# Side chains at the interface: a minibinder for a nuclear transport factor 2 family protein

The target is a nuclear transport factor 2 family protein from an unclassified Thalassobaculum.

Target sequence: MIDGRRNLDAYLAAYDVMGPDRLDVFDPVCDPDVRFVDPFNDLRGLERFKDVYRHMYETLEDPRFTIHDSAVGEKAGYIRWHFDFGLRGRAMTIDGMSEVAFGPDGKVVAHIDHWDAGAQVYGRVPVLGAAIGLVRRKLAV

Starting binder sequence: SPEEEFERKADILFNQFIEQVEELYNTADSGDEDEFSHKLQDLFLDYISDYLDAYDQYKEDLAKENQ

Modelled complex:
């Protein structure tokens, strides 16, 4: 219980100091084989995890996470956040939540993001998962 | 109407996005999952940007009609 809170707080501290040249802040808090899942990704490996954020910094203008609340449950930590970024000079905000699992050594072994940019932006922009599902259905026999 | 024009444009943009995702899926190198994810993400961001541009035009059209 208290170890879960300490583990989660250590992980959240990395997000406070992360930057395009400071992704090594995740080294002490993530398992080398950490699983990362979001609408675009399901991958394993700390360097692949960092590449998600590296691409974010390369693609988006001034991306920034803000943590609103967090909780430690029986099986995971849970984080409520919003993400601000510029896209072709347009200010954007995405609300999301993360589920974060810790290994026996307190390092993150899985990080699962839940967000829907289309629904939050204008409520009717289709989610990427649904788009991929439609393409796969069209290609299936 | 401005609403009808926006809905038509939004449908075109969505269908174009789906076609681009389908093409990416069909031509992607299965040995580079990270490149696929990055390109898919970029397609989504392009779609969102184009959608928002269309929505801005719709808002302008509505404002002109209400004057």
């Amino acid at each position: 219980m208290i170890d879960g809170r300490r583990n989660l707080d250590a992980y959240l501290a990395a997000y406070d100091v992360m930057g395009p040249d400071r992704l090594d802040v995740f080294d002490p808090v993530c398992d080398p084989d950490v699983r990362f899942v979001d609408p675009f990704n399901d991958l394993r490996g700390l360097e692949r995890f960092k590449d998600v954020y590296r691409h974010m910094y390369e693609t988006l203008e001034d991306p920034r996470f803000t943590i609103h609340d967090s909780a430690v449950g029986e099986k995971a930590g849970y984080i409520r956040w919003h993400f601000d970024f510029g896209l072709r000079g347009r200010a954007m905000t995405i609300d999301g939540m993360s589920e974060v699992a810790f290994g026996p050594d307190g390092k993150v072994v899985a990080h699962i993001d839940h967000w829907d940019a289309g629904a939050q932006v204008y409520g009717r922009v289709p989610v990427l998962g649904a788009a991929i599902g439609l393409v796969r259905r069209k290609l299936a026999v | 109407s401005p609403e009808e024009e926006f809905e038509r444009k939004a449908d075109i943009l969505f269908n174009q996005f789906i076609e681009q995702v389908e093409e990416l899926y069909n031509t992607a190198d299965s040995g580079d999952e990270d490149e696929f994810s990055h390109k898919l993400q970029d397609l989504f961001l392009d779609y969102i940007s184009d959608y928002l541009d269309a929505y801005d035009q719709y808002k302008e059209d509505l404002a002109k009609e209400n004057q």

All structures and outcomes here come from computation, not from measurement.

## Design 1

The binder's Phe44 rests against target Phe40 and Ala117, and its Tyr51 against target Tyr122. Do Phe44→His and Tyr51→Met enhance binding to the target?

Prediction: No, they reduce binding. The complex cannot be modelled reliably. Histidine may be too polar to replace phenylalanine here, though either substitution could be responsible. The starting binder remains the running best.

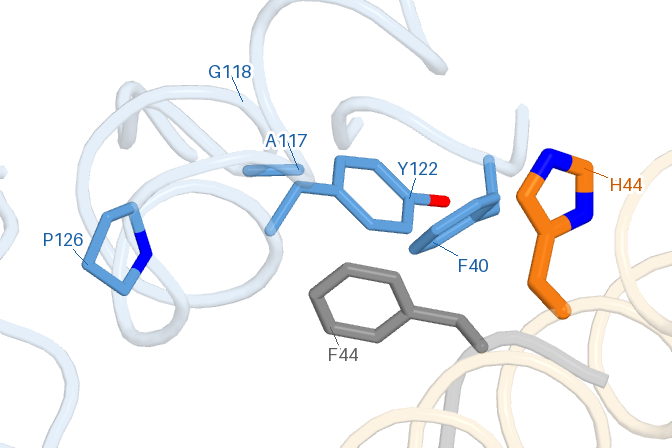
Phe44→His near target Phe40 and Ala117, with the old side chain gray, the new one orange and target residues blue. Here and below, any dashes link polar atoms that lie close in one sampled model; the text goes by what most predictions agree on, which may be fewer bonds.

## Design 2

Binder Phe14 grazes target Leu134, and binder Ser37 hydrogen-bonds to the backbone of target Phe40. Would Phe14→Tyr with Ser37→Trp be a gain or a loss for binding?

Prediction: A loss. No dependable structure emerges. Tryptophan plausibly cannot fit where serine meets the target backbone, although its effect is not isolated.

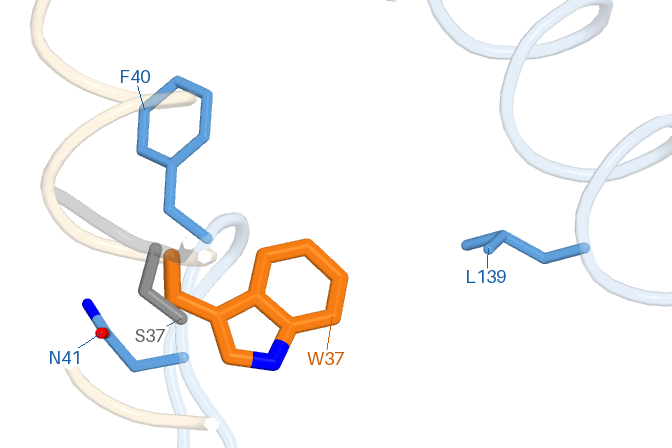
Ser37→Trp beside target Phe40, Asn41 and Leu139.

## Design 3

Binder Asn26 has no lasting target contact, while binder Glu33 forms a salt bridge with target Arg48. Would a variant with Asn26→Asp and Glu33→Arg bind less well than the running best?

Prediction: No, about as well. Neither new residue engages the target, while binder Phe14 settles against target Ala131. The lost bridge seems dispensable, perhaps because binder Asp34 also pairs with that arginine.

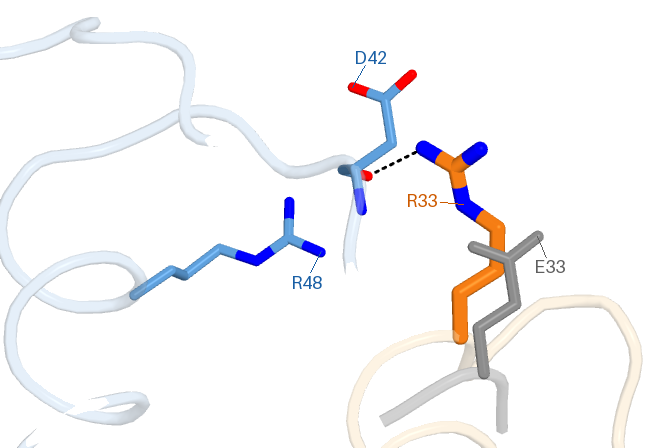
Glu33→Arg near target Asp42 and Arg48.

## Design 4

Ala28, in the binder's loop, makes no consistent contact with the target. Is binding enhanced by Ala28→Tyr?

Prediction: No, essentially unaltered. The new ring finds no partner either, which probably explains the result. Elsewhere, binder Tyr51 meets target Pro126.

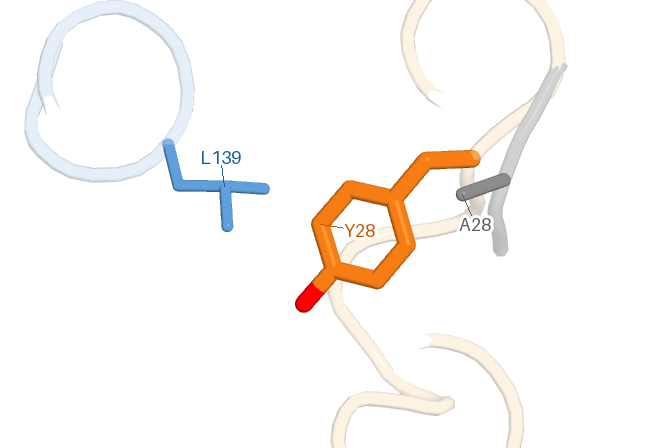
Ala28→Tyr with target Leu139.

## Design 5

Binder Ile18 brushes target Ala131, binder Phe44 lies against target Phe40 and Ala117, and binder Leu52 contacts target Arg90, Met92 and Tyr122. Do Ile18→Val, Phe44→Glu and Leu52→Ile bring about stronger binding than that of the running best?

Prediction: No, binding weakens. The binder's placement becomes uncertain. Burying a carboxylate against nonpolar groups is costly, making Glu44 the likeliest of the three causes.

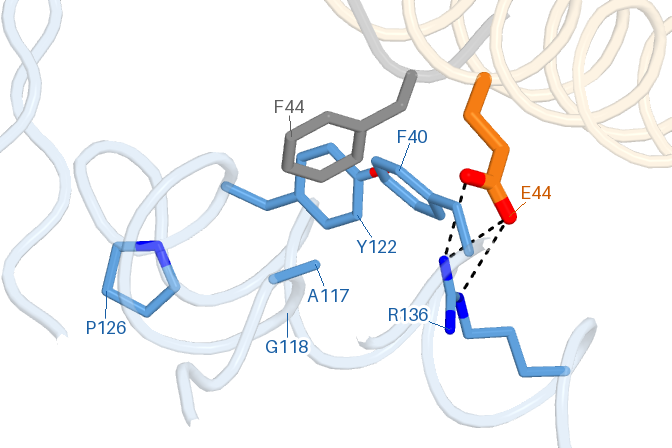
Phe44→Glu near target Phe40, Ala117 and Gly118.

## Design 6

Binder Ile48 only skims target Leu87 and Met92. What does Ile48→Leu do to binding?

Prediction: Nothing notable; binding holds steady. Leucine packs against target Leu87 and Val125. Binder Tyr51 gains contact with target Pro126 and a hydrogen bond to the backbone of target Arg124, a residue binder Tyr55 now touches too. These additions bring no evident benefit, and the substitution is not kept.

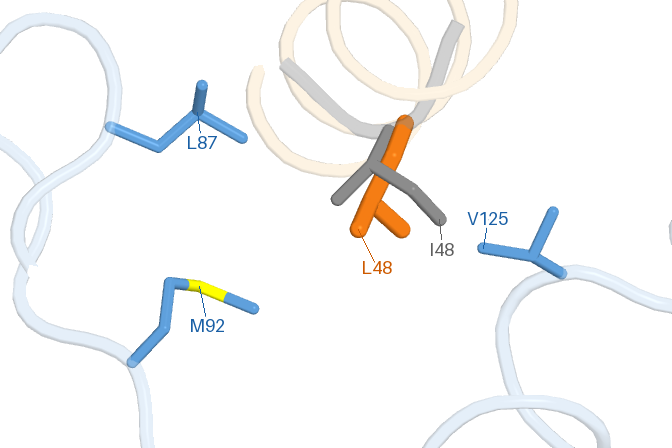
Ile48→Leu among target Leu87, Met92 and Val125.

## Design 7

The binder's Leu40 touches target Ile132, its Gln41 lies on target Phe40, and its Asp53 pairs with target Arg90. Do Leu40→Gln, Gln41→Met and Asp53→Glu enhance binding?

Prediction: No, binding is unaltered. Binder Gln40 and Met41 both contact target Phe40, while binder Glu53 hardly reaches the arginine. The new packing may offset the lost salt bridge.

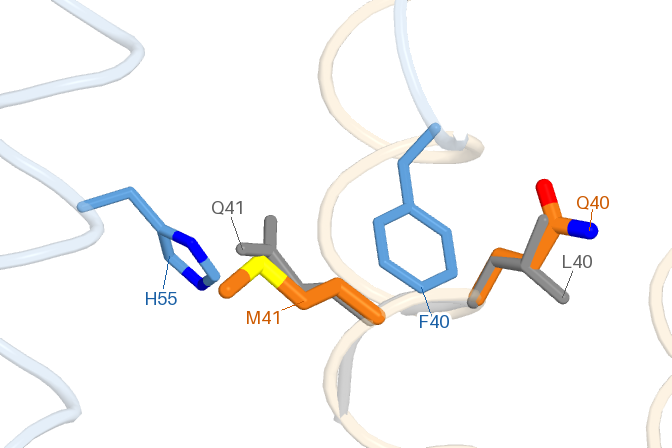
Leu40→Gln and Gln41→Met near target Phe40 and His55, with the old binder laid onto the new pose.

## Design 8

Binder Asp50 forms a salt bridge with target Arg88. Would Asp50→Asn be a gain or a loss for binding?

Prediction: Neither one. Asparagine hydrogen-bonds to the same arginine, suggesting that a neutral polar partner suffices.

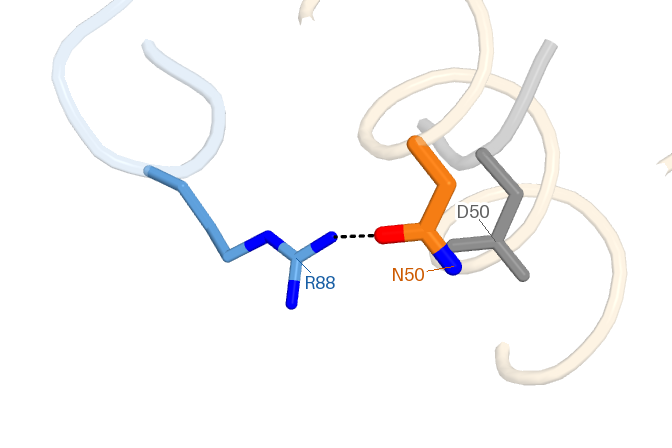
Asp50→Asn beside target Arg88.

## Design 9

Binder Glu22 has no regular target partner, binder Phe44 contacts target Phe40 and Ala117, and binder Ile48 grazes target Leu87 and Met92. Would a variant with Glu22→Val, Phe44→Lys and Ile48→Trp bind less well than the running best?

Prediction: Yes, less well. No trustworthy arrangement is found. A buried lysine charge, crowding by tryptophan, or both could be the cause.

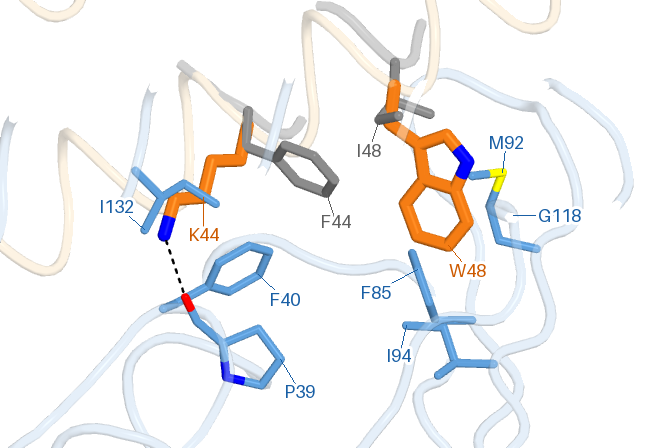
Ile48→Trp and Phe44→Lys near target Phe40, Phe85, Met92 and Gly118.

## Design 10

Binder Thr27 and Gly31 lack stable target contacts, while binder His38 leans on target His55. Is binding enhanced by Thr27→Asn, Gly31→Ser and His38→Phe?

Prediction: Yes, enhanced. Binder Phe38 spreads across Asp51, Val52 and His55 on a target helix. The binder shifts, and its Tyr55 meets target Val125. Broader packing by the nonpolar ring is the probable reason, since the other two new residues stay unengaged, but it is not tested alone. All three substitutions enter the running best.

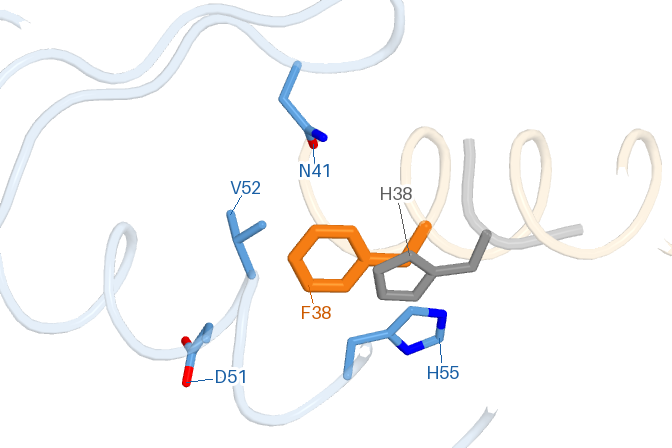
His38→Phe with target Asn41, Asp51, Val52 and His55.

## Design 11

Glu7, on the binder's first helix, has no persistent target contact. Does Glu7→Tyr bring about stronger binding?

Prediction: No; binding matches the running best. Tyrosine just brushes target Val127, presumably too lightly to matter.

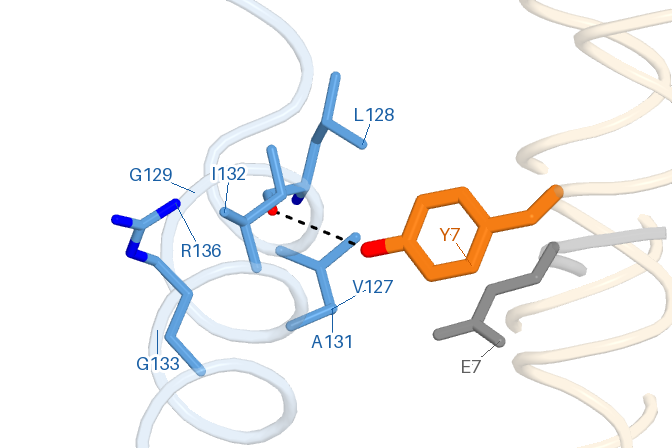
Glu7→Tyr near target Val127 and Leu128.

## Design 12

Binder Ser49 touches target Leu87 and hydrogen-bonds to target Arg88. What does Ser49→Ala do to binding?

Prediction: It strengthens binding. Alanine gives up the hydrogen bond and nestles against both residues. It favors a helix more than serine does and has no hydroxyl to strip of water, and either property may help. Ala49 joins the running best.

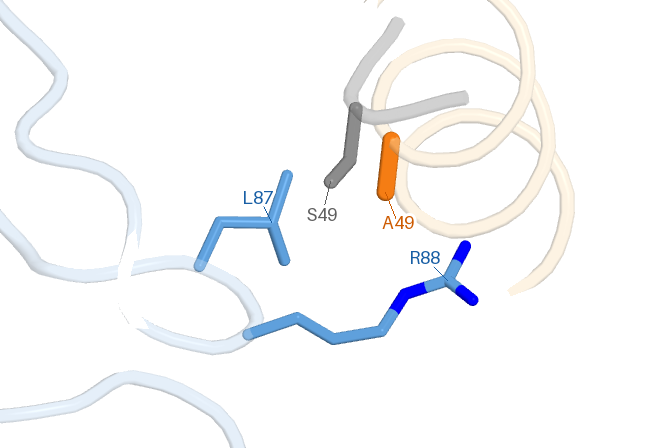
Ser49→Ala beside target Leu87 and Arg88.

## Design 13

Binder Tyr25 currently has no stable target contact. Binder Leu52 lies against target Arg90, Met92 and Val121, with a backbone hydrogen bond to the arginine. Do Tyr25→Val and Leu52→Gly enhance binding?

Prediction: Yes, they enhance binding. Valine reaches target Val135, while glycine only skims target Arg90 and Tyr122. The binder repositions: its Asp42 packs against target His55, and its Ile48 and Ala49 against target Met92. Its Leu45 and Ala49 leave target Leu87, and Ala49 also leaves target Arg88.

Smaller side chains may let the helices seat more favorably, though neither substitution can be credited separately. Both are carried forward.

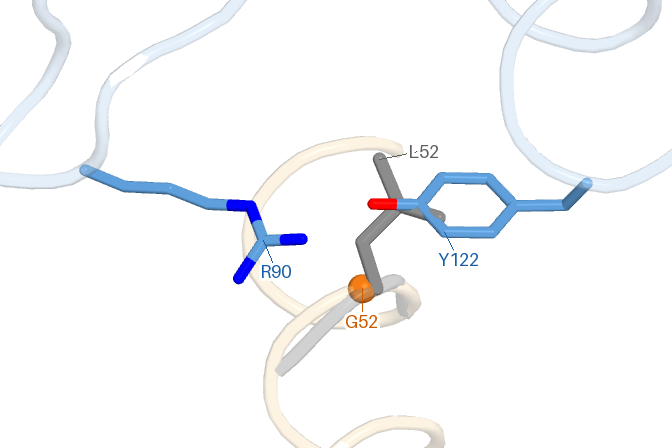
Leu52→Gly near target Arg90 and Tyr122, with the old binder laid onto the new pose.

## Design 14

The binder's Phe36 contacts target Val135 and Leu139, its Phe44 target Phe40, and its Leu45 target Phe85. Would Phe36→Tyr, Phe44→Thr and Leu45→Val together be a gain or a loss for binding?

Prediction: A large loss. The binder cannot be placed with confidence. Threonine and valine are shorter, beta-branched and less suited to helices, so they may undo the packing against the target's phenylalanines.

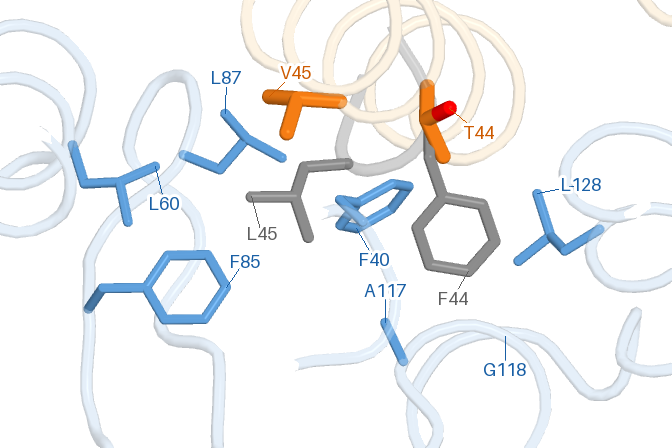
Phe44→Thr and Leu45→Val near target Phe40, Leu60 and Phe85.

## Design 15

Binder Phe17 grazes target Ala131, and binder Phe44 rests on target Phe40. Binder Asp46 holds target Arg88 through a salt bridge and a backbone hydrogen bond. Would a variant with Phe17→Tyr, Phe44→Tyr and Asp46→Leu bind less well than the running best?

Prediction: No, it would bind better. Binder Tyr44 keeps the ring contact and adds hydrogen bonds to target Asp116 and the backbone of target Gly118. Binder Leu46 lies along target Leu87 and Arg88, while binder Tyr17 remains marginal. The hydrogen bonds and the leucine packing may both contribute. All three substitutions are kept.

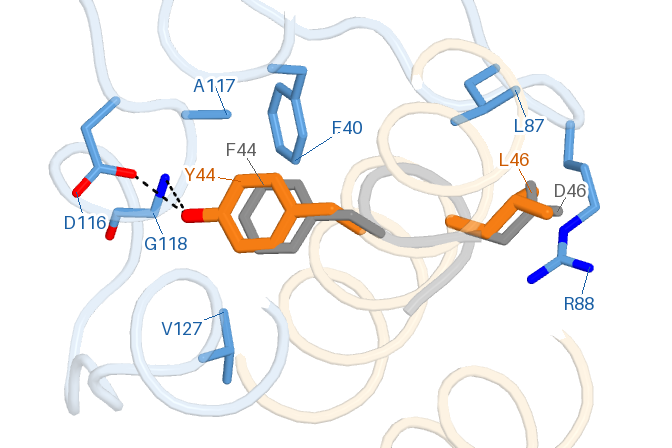
Phe44→Tyr and Asp46→Leu with target Phe40, Leu87, Arg88, Asp116 and Gly118.

## Design 16

Binder Tyr44 engages target Phe40, Asp116 and Gly118, and binder Tyr51 touches target Val121 and Gly123. Is binding enhanced by Tyr44→Met and Tyr51→Arg?

Prediction: No, diminished. Methionine contacts target Phe40, Trp115, Val127 and Leu128. Arginine hydrogen-bonds to target Tyr122 and packs against it and target Val125. These contacts apparently cannot replace the aromatic rings and the hydrogen bonds of binder Tyr44.

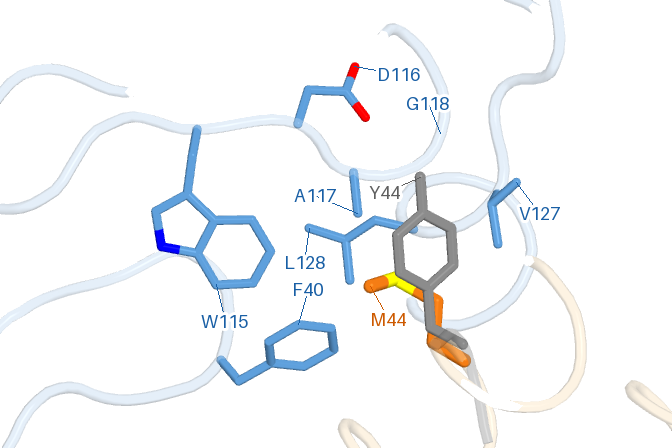
Tyr44→Met among target Phe40, Trp115, Asp116, Val127 and Leu128.

## Design 17

Binder Phe14 now lacks a regular target contact, binder Tyr44 meets target Phe40, Asp116 and Gly118, and binder Asp56 pairs with target Arg90. Do Phe14→Leu, Tyr44→Lys and Asp56→Asn bring about stronger binding?

Prediction: No, binding weakens greatly. Lysine still touches target Phe40 but loses the hydrogen bonds, and neither leucine nor asparagine engages the target. Binder Leu40, Ile48 and Asp50 lose their respective contacts with target Phe40, Met92 and Arg88, although binder Tyr51 gains target Pro126. A charge in the aromatic site and the missing bridge to target Arg90 may together loosen the interface.

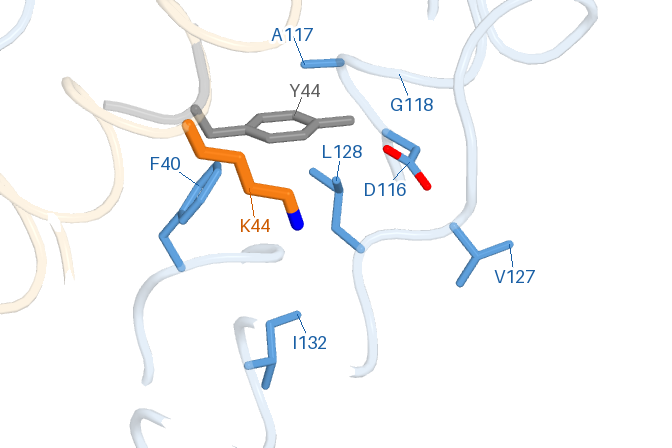
Tyr44→Lys near target Phe40, Asp116 and Gly118.

## Design 18

Binder Asp34 forms a salt bridge with target Arg48, binder Gln41 contacts target Phe40 and Trp115, and binder Tyr55 rests on target Tyr122. What do Asp34→Asn, Gln41→Glu and Tyr55→Ala do to binding?

Prediction: They weaken binding. Asparagine merely brushes target Leu43 and Arg48, and alanine makes no lasting contact. Glutamate stays on target Phe40 but sits near target Asp38. Charge repulsion, the lost bridge and the lost ring could each play a part.

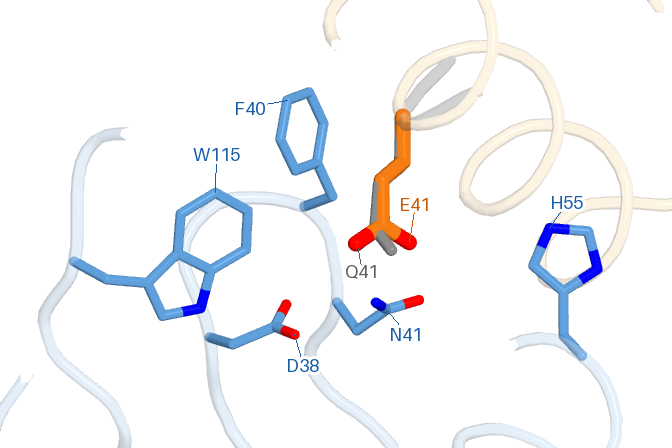
Gln41→Glu near target Asp38, Phe40 and Trp115.

## Design 19

Binder Asp42 packs against and hydrogen-bonds to target His55, binder Ala49 touches target Met92, and binder Asp50 pairs with target Arg88. Do Asp42→Leu, Ala49→Phe and Asp50→Gly enhance binding?

Prediction: No, they reduce binding sharply. With no reliable complex to inspect, the cause is uncertain. Polar partners disappear, phenylalanine may overfill the alanine's space, and glycine may destabilize the helix.

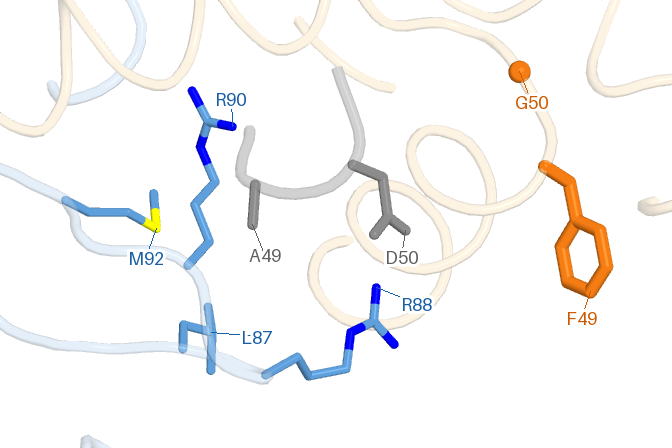
Ala49→Phe and Asp50→Gly near target Leu87, Arg88, Arg90 and Met92, with the variant laid onto the earlier design's pose.

## The overall best

Design 15 is the overall best, predicted to bind far better than the start. It carries Phe17→Tyr, Tyr25→Val, Thr27→Asn, Gly31→Ser, His38→Phe, Phe44→Tyr, Asp46→Leu, Ser49→Ala and Leu52→Gly.

Final binder sequence: SPEEEFERKADILFNQYIEQVEELVNNADSSDEDEFSFKLQDLYLLYIADYGDAYDQYKEDLAKENQ

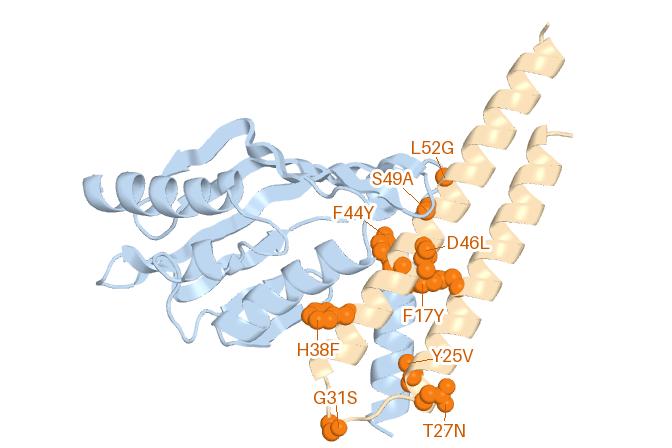
The final complex, with the target pale blue, the binder pale orange and side chains that differ from the start as orange spheres.

## What the predictions favor

The binder's second helix carries most of the modelled interface. At binder position 44, the predictions favor tyrosine, which packs against target Phe40 while hydrogen-bonding to target Asp116 and Gly118. Every design with His, Glu, Lys, Thr or Met there fares worse, though each also carries other substitutions.

Around it, they favor nonpolar side chains sized to their sites: binder Phe38 against target Val52 and His55, binder Leu45 and Leu46 against target Phe85 and Leu87, and a small alanine at binder position 49. Binder Val25 and Gly52 are favored as a pair.

The favored design also keeps polar partners: binder Ser37 for the backbone of target Phe40, binder Asp42 for target His55, and binder aspartates 34, 50, 53 and 56 for target Arg48, Arg88 and Arg90. Asparagine serves about as well at binder position 50.

On the evidence of combined substitutions, the predictions argue against bulky rings at binder positions 37, 48 and 49, a negative charge at 41, and above all a charged or short side chain at 44.